Sequence changes in a minibinder against a putative Methanothrix phosphoesterase

The site on this putative phosphoesterase from Methanothrix posed a problem of mixed chemistry. Its strands and loops placed valine, methionine and other nonpolar side chains beside several glutamates, so a binder had to cover an oily surface while accommodating charges that are costly to remove from water. The starting design was a helical minibinder of 70 residues. All structures and outcomes described here came from a structure prediction model, and none was measured.

Target sequence: MIIEDLRDHLMKRFDFLLGSLYIKETETCVLSDIHIGLEEELLAQGLVFPLREKEELLRRIEIILAKLNPKRFVLAGDVVHSFGRADQRIRRKLDAILNTIRSRCDLVLISGTHDGMLPYMGFTAQSRYDEGGYTVSHGDEDLRDHGHLIMGHEHPVLDVEMMRIPCYLFGRGPMDGMDIMVLPAFNPLCQGVAVNHLEAPDLLSPLLRRLDIGKLHPVVEMEGEVMVFPEIRHL

Starting binder sequence: GILDKIKDKLRQLEDLIKNGDANDPKVQVKFNYIAIQAFVLLGKLGPDTPEGREQLAKLRALMAEFNAKQ

This is the structural model for those sequences.
Amino acid sequence: MIIEDLRDHLMKRFDFLLGSLYIKETETCVLSDIHIGLEEELLAQGLVFPLREKEELLRRIEIILAKLNPKRFVLAGDVVHSFGRADQRIRRKLDAILNTIRSRCDLVLISGTHDGMLPYMGFTAQSRYDEGGYTVSHGDEDLRDHGHLIMGHEHPVLDVEMMRIPCYLFGRGPMDGMDIMVLPAFNPLCQGVAVNHLEAPDLLSPLLRRLDIGKLHPVVEMEGEVMVFPEIRHL
Amino acid sequence: GILDKIKDKLRQLEDLIKNGDANDPKVQVKFNYIAIQAFVLLGKLGPDTPEGREQLAKLRALMAEFNAKQ
Repeated sequence: MIIEDLRDHLMKRFDFLLGSLYIKETETCVLSDIHIGLEEELLAQGLVFPLREKEELLRRIEIILAKLNPKRFVLAGDVVHSFGRADQRIRRKLDAILNTIRSRCDLVLISGTHDGMLPYMGFTAQSRYDEGGYTVSHGDEDLRDHGHLIMGHEHPVLDVEMMRIPCYLFGRGPMDGMDIMVLPAFNPLCQGVAVNHLEAPDLLSPLLRRLDIGKLHPVVEMEGEVMVFPEIRHL
Repeated sequence: GILDKIKDKLRQLEDLIKNGDANDPKVQVKFNYIAIQAFVLLGKLGPDTPEGREQLAKLRALMAEFNAKQ
């Protein structure tokens, strides 16, 4: 495989920015696994971070909106970290983040595994979003009829000698002739799953279990530069 | 500094190309890990600086050279 040809192909179709994916054909930005409220869970476990979750998530979203200026923003599931009783702090974070996006473009929410509280807060989520030959889903359901798949759920990282580097995964999807793009978790507090040390039974997504994850290419974005690495099986 | 660390990683890649068997899976893994580390360091340096652009171009060239030997 000629890696620079793959990178050129990806850059013709997409922009990669801060864990989001911009689909040029449809002017649609996608990100996944915001996990609002993860900070509160970690604090309850006695972990303290210098990072303020709301401020950092908003900072990244504002940069994405300003640079990409999308017509539509799709959140591919797990917008909140825990279901059930949302305290007022988590509700305010959610409102601030979602209203920032809605003030600038159309917003689509995809259902994840943790998003059961969204209807009670006045937000409507859907199971998938299809446009331009692409299907956006969370990745927790085993879809058998879809286009080029964009999903989250797996939270891919590369574990390289004590460095955990969030990455996208790209390659052949579970349906013939269709590609897959797996997004990293958007919340920087997420540990992620080290895909270069993973075996198939440990995969969260049934969609990834139907393909050879070793044939997917990690994609890493740093300060606007994009690098495509060899297939996971060579890492 | 960071630039020196990047240059050291790139020299290690050059050594693997010169002295390693590009078809040996252990050499491939080691090469790819060092390449990933170099790219992350380049992100910290600022790839859109004169020094960063120079080192990024070298990293891309080394990756292409290693791939061509396979």

In the starting model, the binder's second helix lay across target Val160, Phe229 and Leu235, and its third helix met target Glu225 and Met227. Each candidate was made from, and compared with, the best design so far, called the baseline.

The first candidate carried G20S, in a binder loop where glycine had no consistent contact with the target. Predicted binding improved. Ser20 also stayed clear of the target, so the contacts did not explain the gain. The change was kept.

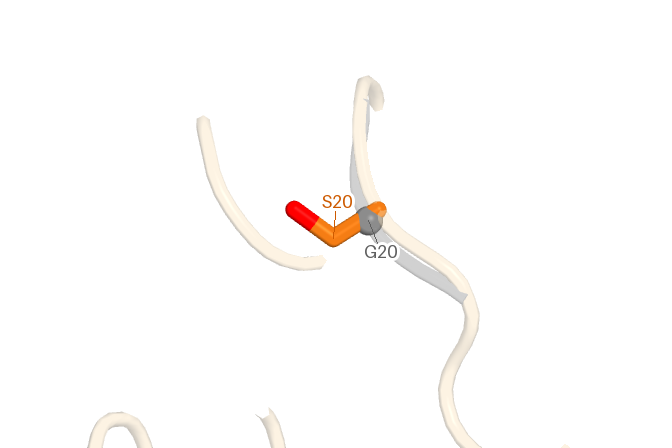
G20S, with no target residue near enough to draw; close-ups show the old side chain in gray, the new one in orange and target residues in blue. Only one of the repeated predictions is pictured each time, with dashes for its possible hydrogen bonds; the text counts only contacts that most of the models share.

M63L replaced a third-helix methionine that rested against target Met227 and Phe229. This change was expected to help and entered the baseline. Leu63 lay against target Glu225 and Met227, where a shorter, less flexible nonpolar side chain may have fitted more snugly. By this stage the second helix had also resettled, bringing binder Asn32 and Ile36 onto target Met227.

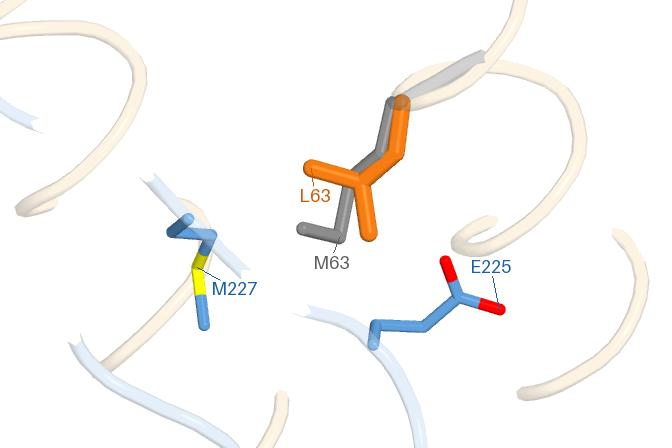
M63L beside target Glu225 and Met227, with the old binder laid onto the new pose.

Q28I and V40W were made together in the second helix, where Gln28 touched target Pro230 and Val40 touched target Met163. Predicted binding was greatly reduced. The binder adopted a different pose, with Ile28 at target Pro50 and Leu51 and Trp40 at target Gln191. Tryptophan may have been too large for the space valine had occupied, although neither change was tested alone.

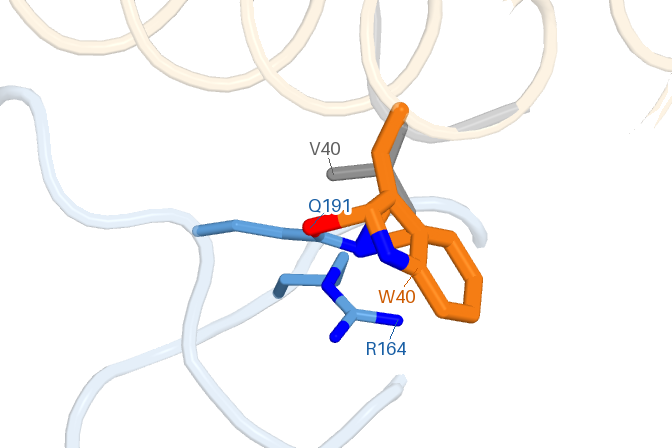
V40W with target Arg164 and Gln191, the old binder laid onto the new pose.

Q37L altered a second-helix glutamine that lay against target Glu161. By the model, this candidate was far less likely to bind. Leu37 still touched Glu161, but the binder shifted: its Pro25 and Gln28 left target Pro230, while its Asn32 moved onto target Pro230 and Leu235. The loss may have reflected that movement, whose cause the local contacts did not reveal.

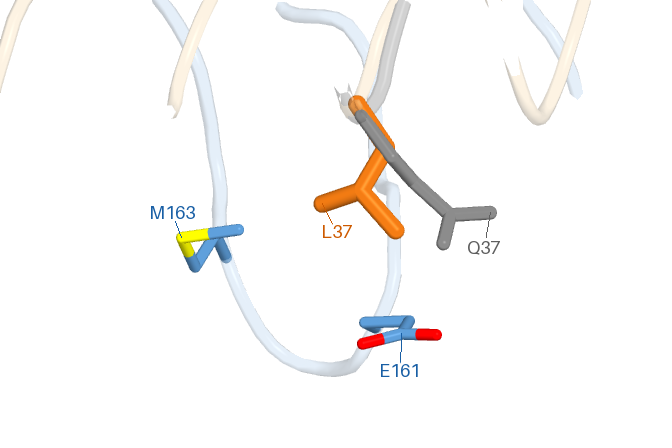
Q37L with target Glu161 and Met163, the old binder laid onto the new pose.

The next candidate combined N32S and I36V in the second helix. Asn32 touched target Met227 and Phe229 and hydrogen-bonded to the Val228 backbone, while Ile36 sat among target Val160, Ile165, Val220, Met222, Met227 and Phe229. The pair was predicted to be strongly deleterious. Ser32 retained only Phe229, and Val36 no longer reached Ile165, Val220 or Met222. Shortening both side chains probably left the nonpolar patch poorly covered, though their separate effects were unknown.

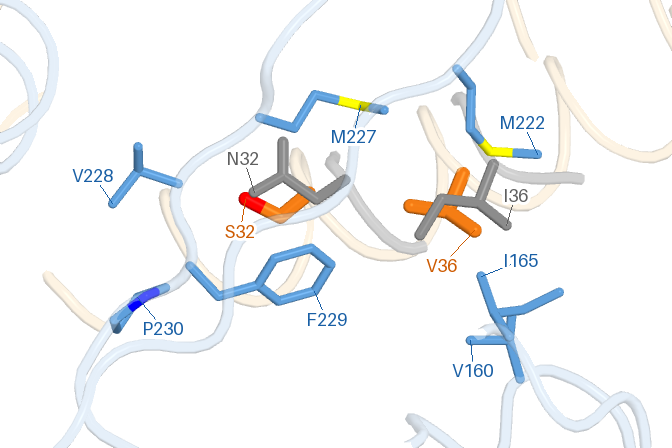
N32S and I36V with target Val160, Ile165, Met222, Met227, Val228 and Phe229.

A35I changed a second-helix alanine that only grazed target Met227. It came with R60Y in the third helix, where arginine formed a salt bridge with target Glu225 and a hydrogen bond to the Glu223 backbone. Predicted binding fell sharply. The model could not place this binder reliably, so no new contacts could be assigned. Crowding at position 35 and loss of a positive charge beside the glutamates were both plausible causes.

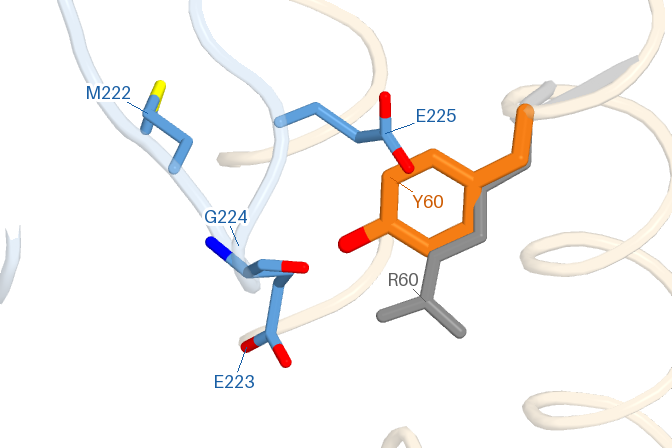
R60Y near target Met222, Glu223, Gly224 and Glu225, with the variant laid onto the earlier design's pose.

N32Y was paired with R60K, replacing the asparagine on target Met227 and Phe229 and the arginine at target Glu223 and Glu225. Predicted binding improved, and both changes joined Ser20 and Leu63 in the baseline. Tyr32 lay on Met227 and Phe229 without the hydrogen bond to target Val228. Lys60 touched both glutamates and kept the bond to the Glu223 backbone, but not the salt bridge. Binder Asn67 and Gln70 also lost hydrogen bonds to target Arg7. An aromatic ring against methionine and phenylalanine may have outweighed these polar losses.

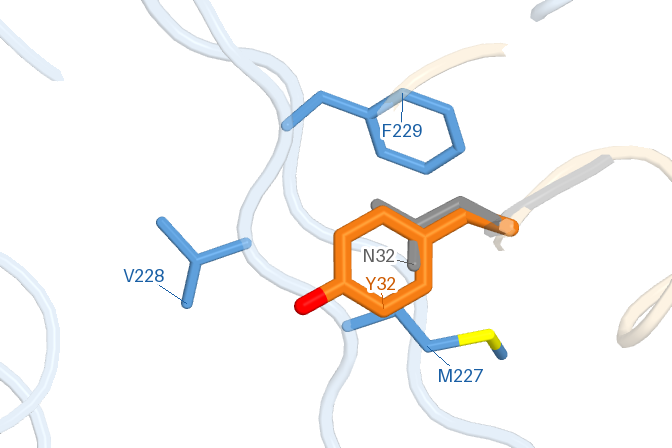
N32Y with target Met227, Val228 and Phe229.

On this baseline, Q37M replaced the glutamine beside target Glu161. Predicted binding was essentially unchanged. Met37 touched the same glutamate, suggesting that the glutamine's amide contributed little.

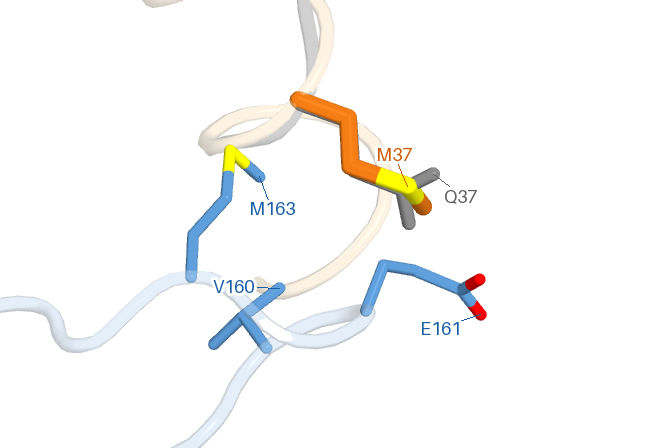
Q37M with target Val160, Glu161 and Met163.

Q37K put a positive charge in place of the same glutamine at target Glu161. The change was predicted to be neutral. Lys37 did form a salt bridge with Glu161, but the cost of taking both charges partly out of water may have offset their attraction.

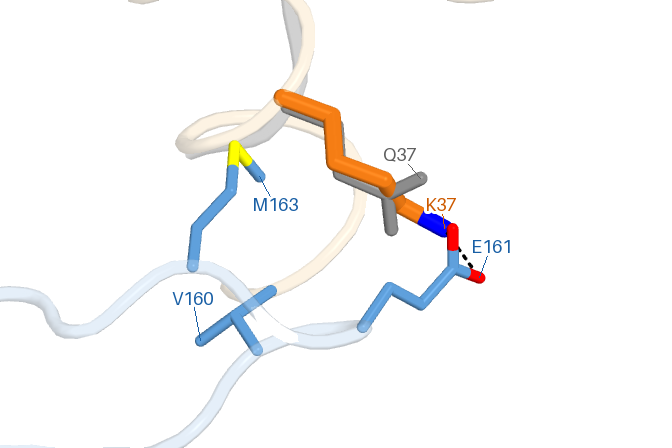
Q37K with target Val160, Glu161 and Met163.

Q37V and K60R together altered the binder's contacts with target Glu161 and with Glu223 and Glu225, respectively. By the model, the candidate was about as likely to bind as the baseline. Val37 still met Glu161, and Arg60 regained the salt bridge with Glu225. Either basic residue appeared to serve at position 60.

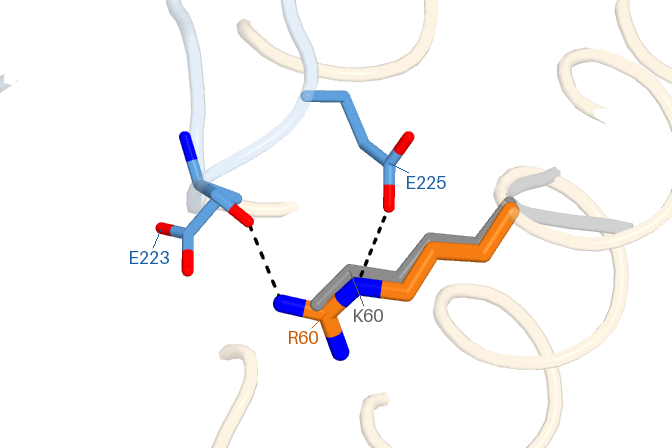
K60R, made alongside Q37V, with target Glu223 and Glu225.

Q37K was then combined with K60R, again replacing the glutamine at target Glu161 and the lysine at target Glu223 and Glu225. Predicted binding stayed level. Salt bridges formed to both Glu161 and Glu225, evidently to little net effect. Because Q37K alone had been neutral, this result pointed to Tyr32 as the likelier source of the earlier gain from N32Y and R60K.

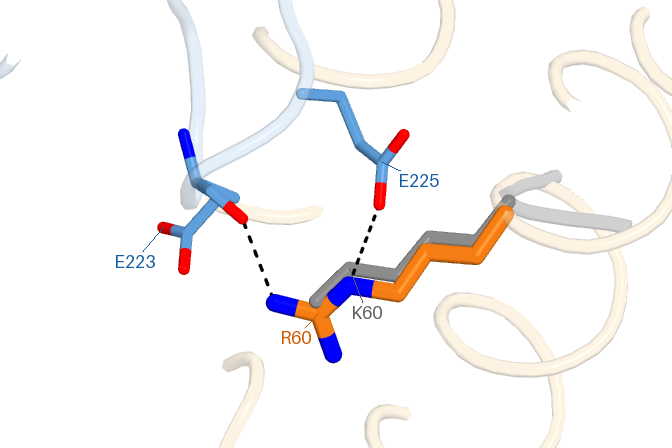
K60R, made alongside Q37K, with target Glu223 and Glu225.

Q55E changed a third-helix glutamine that had no lasting contact with the target. It was expected neither to help nor to hurt. Glu55 likewise remained outside the interface, probably too far from the target's acidic groups for its charge to matter.

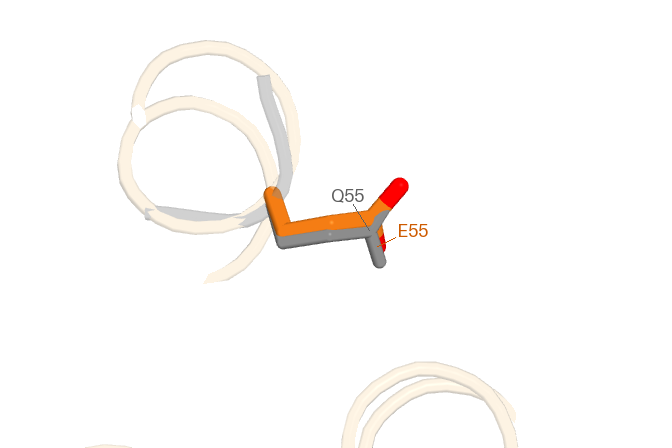
Q55E, with no target residue close enough to be drawn.

Y33F removed the hydroxyl from a second-helix tyrosine that touched target Val160 and Phe229 and hydrogen-bonded to Asn196. It was accompanied by K60R, at target Glu223 and Glu225. The combination was predicted to be neutral. Phe33 kept the nonpolar contacts without the hydrogen bond, Arg60 paired with Glu225, and binder Leu56 lost contact with Glu223. The bond to Asn196 therefore seemed dispensable.

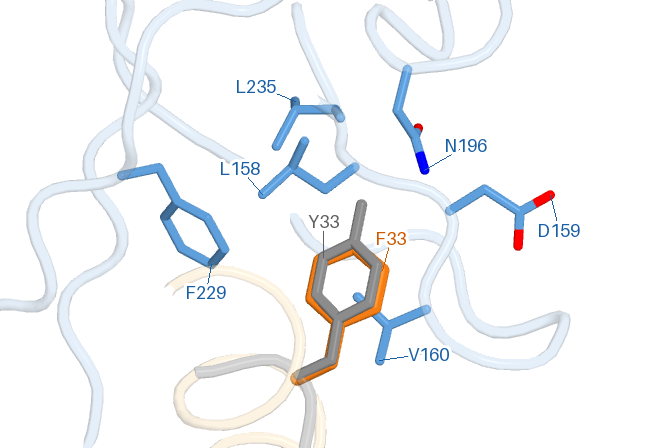
Y33F with target residues including Val160, Asn196 and Phe229.

Q37F substituted an aromatic ring for the glutamine next to target Glu161. Predicted binding remained about the same. Phe37 reached target Met163 as well as Glu161, but perhaps buried too little additional surface to matter.

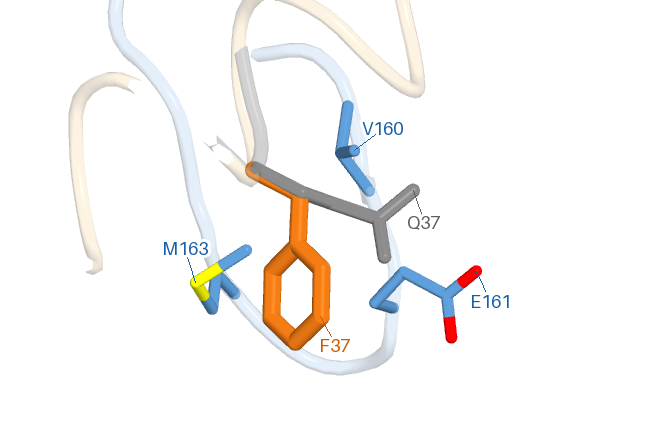
Q37F with target Val160, Glu161 and Met163.

Y32W and L63V changed the tyrosine on target Met227 and Phe229 and the leucine on target Glu225 and Met227. Together they were expected to hurt. Trp32 left Met227 and lay against target Ile3, Phe229, Pro230 and Leu235, while Val63 scarcely reached Met227. The binder shifted, drawing its Pro25 and Gln28 away from target Pro230. Poorer coverage of Met227 was a plausible cause, and either change could have contributed.

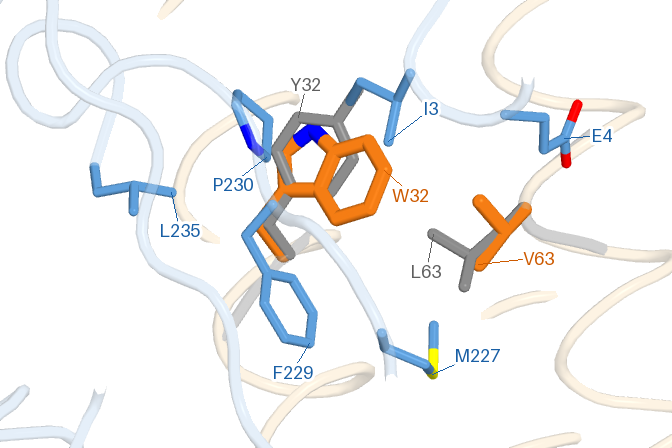
Y32W and L63V with target Ile3, Met227, Phe229, Pro230 and Leu235, the old binder laid onto the new pose.

Y33R replaced the tyrosine at target Val160, Phe229 and Asn196, and L56I replaced a third-helix leucine touching target Glu223. The model indicated no clear difference in binding. Arg33 kept Val160, hydrogen-bonded to the target's Asp159 backbone and formed a salt bridge with Glu161. Ile56 stayed on Glu223, and binder Gln37 gained contact with Val160. The new polar interactions may have compensated for the lost ring.

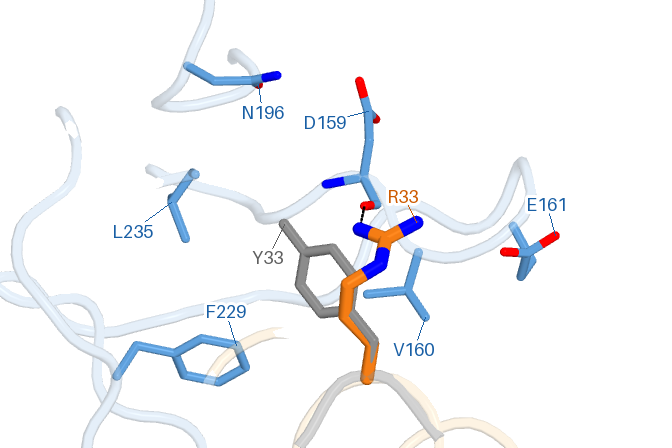
Y33R with target Asp159, Val160, Glu161, Asn196 and Phe229.

Q37I exchanged the glutamine at target Glu161 for a branched nonpolar residue. Predicted binding was unchanged, although Ile37 touched target Val160 in addition to Glu161. Given this tolerance, nonpolar character alone could not explain the earlier result with Q37L, which had been made on a baseline still carrying Asn32 and Arg60.

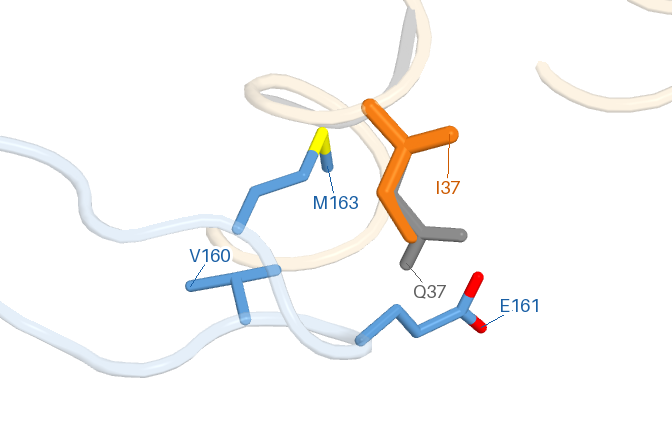
Q37I with target Val160, Glu161 and Met163.

Q37Y placed tyrosine where glutamine had touched target Glu161. The predicted effect was neutral. Tyr37 rested on target Met163 instead, suggesting that a contact from this position to Glu161 was not essential.

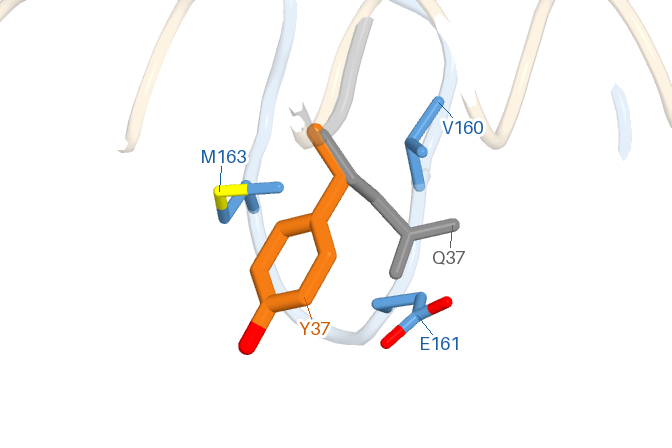
Q37Y with target Val160, Glu161 and Met163.

The best design overall carried G20S, N32Y, R60K and M63L. Its predicted binding was greatly improved over the start, and its interface was modelled with confidence.

Final binder sequence: GILDKIKDKLRQLEDLIKNSDANDPKVQVKFYYIAIQAFVLLGKLGPDTPEGREQLAKLKALLAEFNAKQ

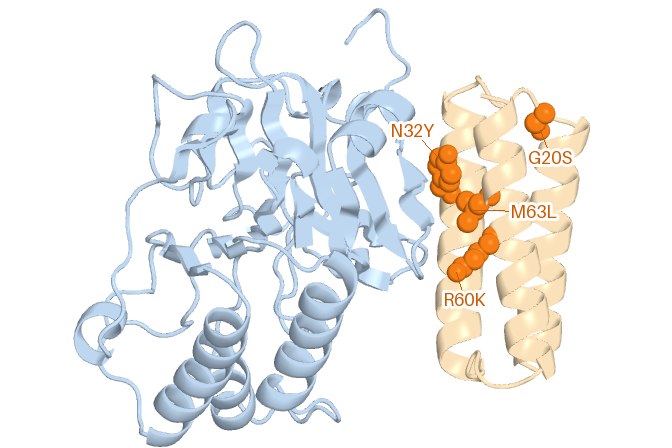
The whole final complex, with the target in pale blue, the binder in pale orange and the side chains that differ from the start as orange spheres.

The predictions favored a binder that closely covered the nonpolar surface around target Met227 and Phe229. Binder Ile36 sat at its center, flanked by aromatic Tyr32, Tyr33 and Phe39, while leucine was preferred to methionine at position 63. Binder Pro25, Gln28 and Val29 lay on target Pro230 at one end, and the compact binder Val40 met target Met163 at the other. Position 60 was suited by lysine or arginine, both of which reached the target's Glu223 backbone beside Glu225, and serine was favored at loop position 20 for reasons the contacts did not show. Position 33 accepted phenylalanine or arginine in paired changes. With Tyr32 present, position 37 accepted varied side chains, and added salt bridges brought no predicted gain. The changes to avoid, by the model, were shrinking positions 32 and 36 together, leucine at 37 on the earlier baseline, and the pairs that displaced or unsettled the binder: Q28I with V40W, A35I with R60Y, and Y32W with L63V.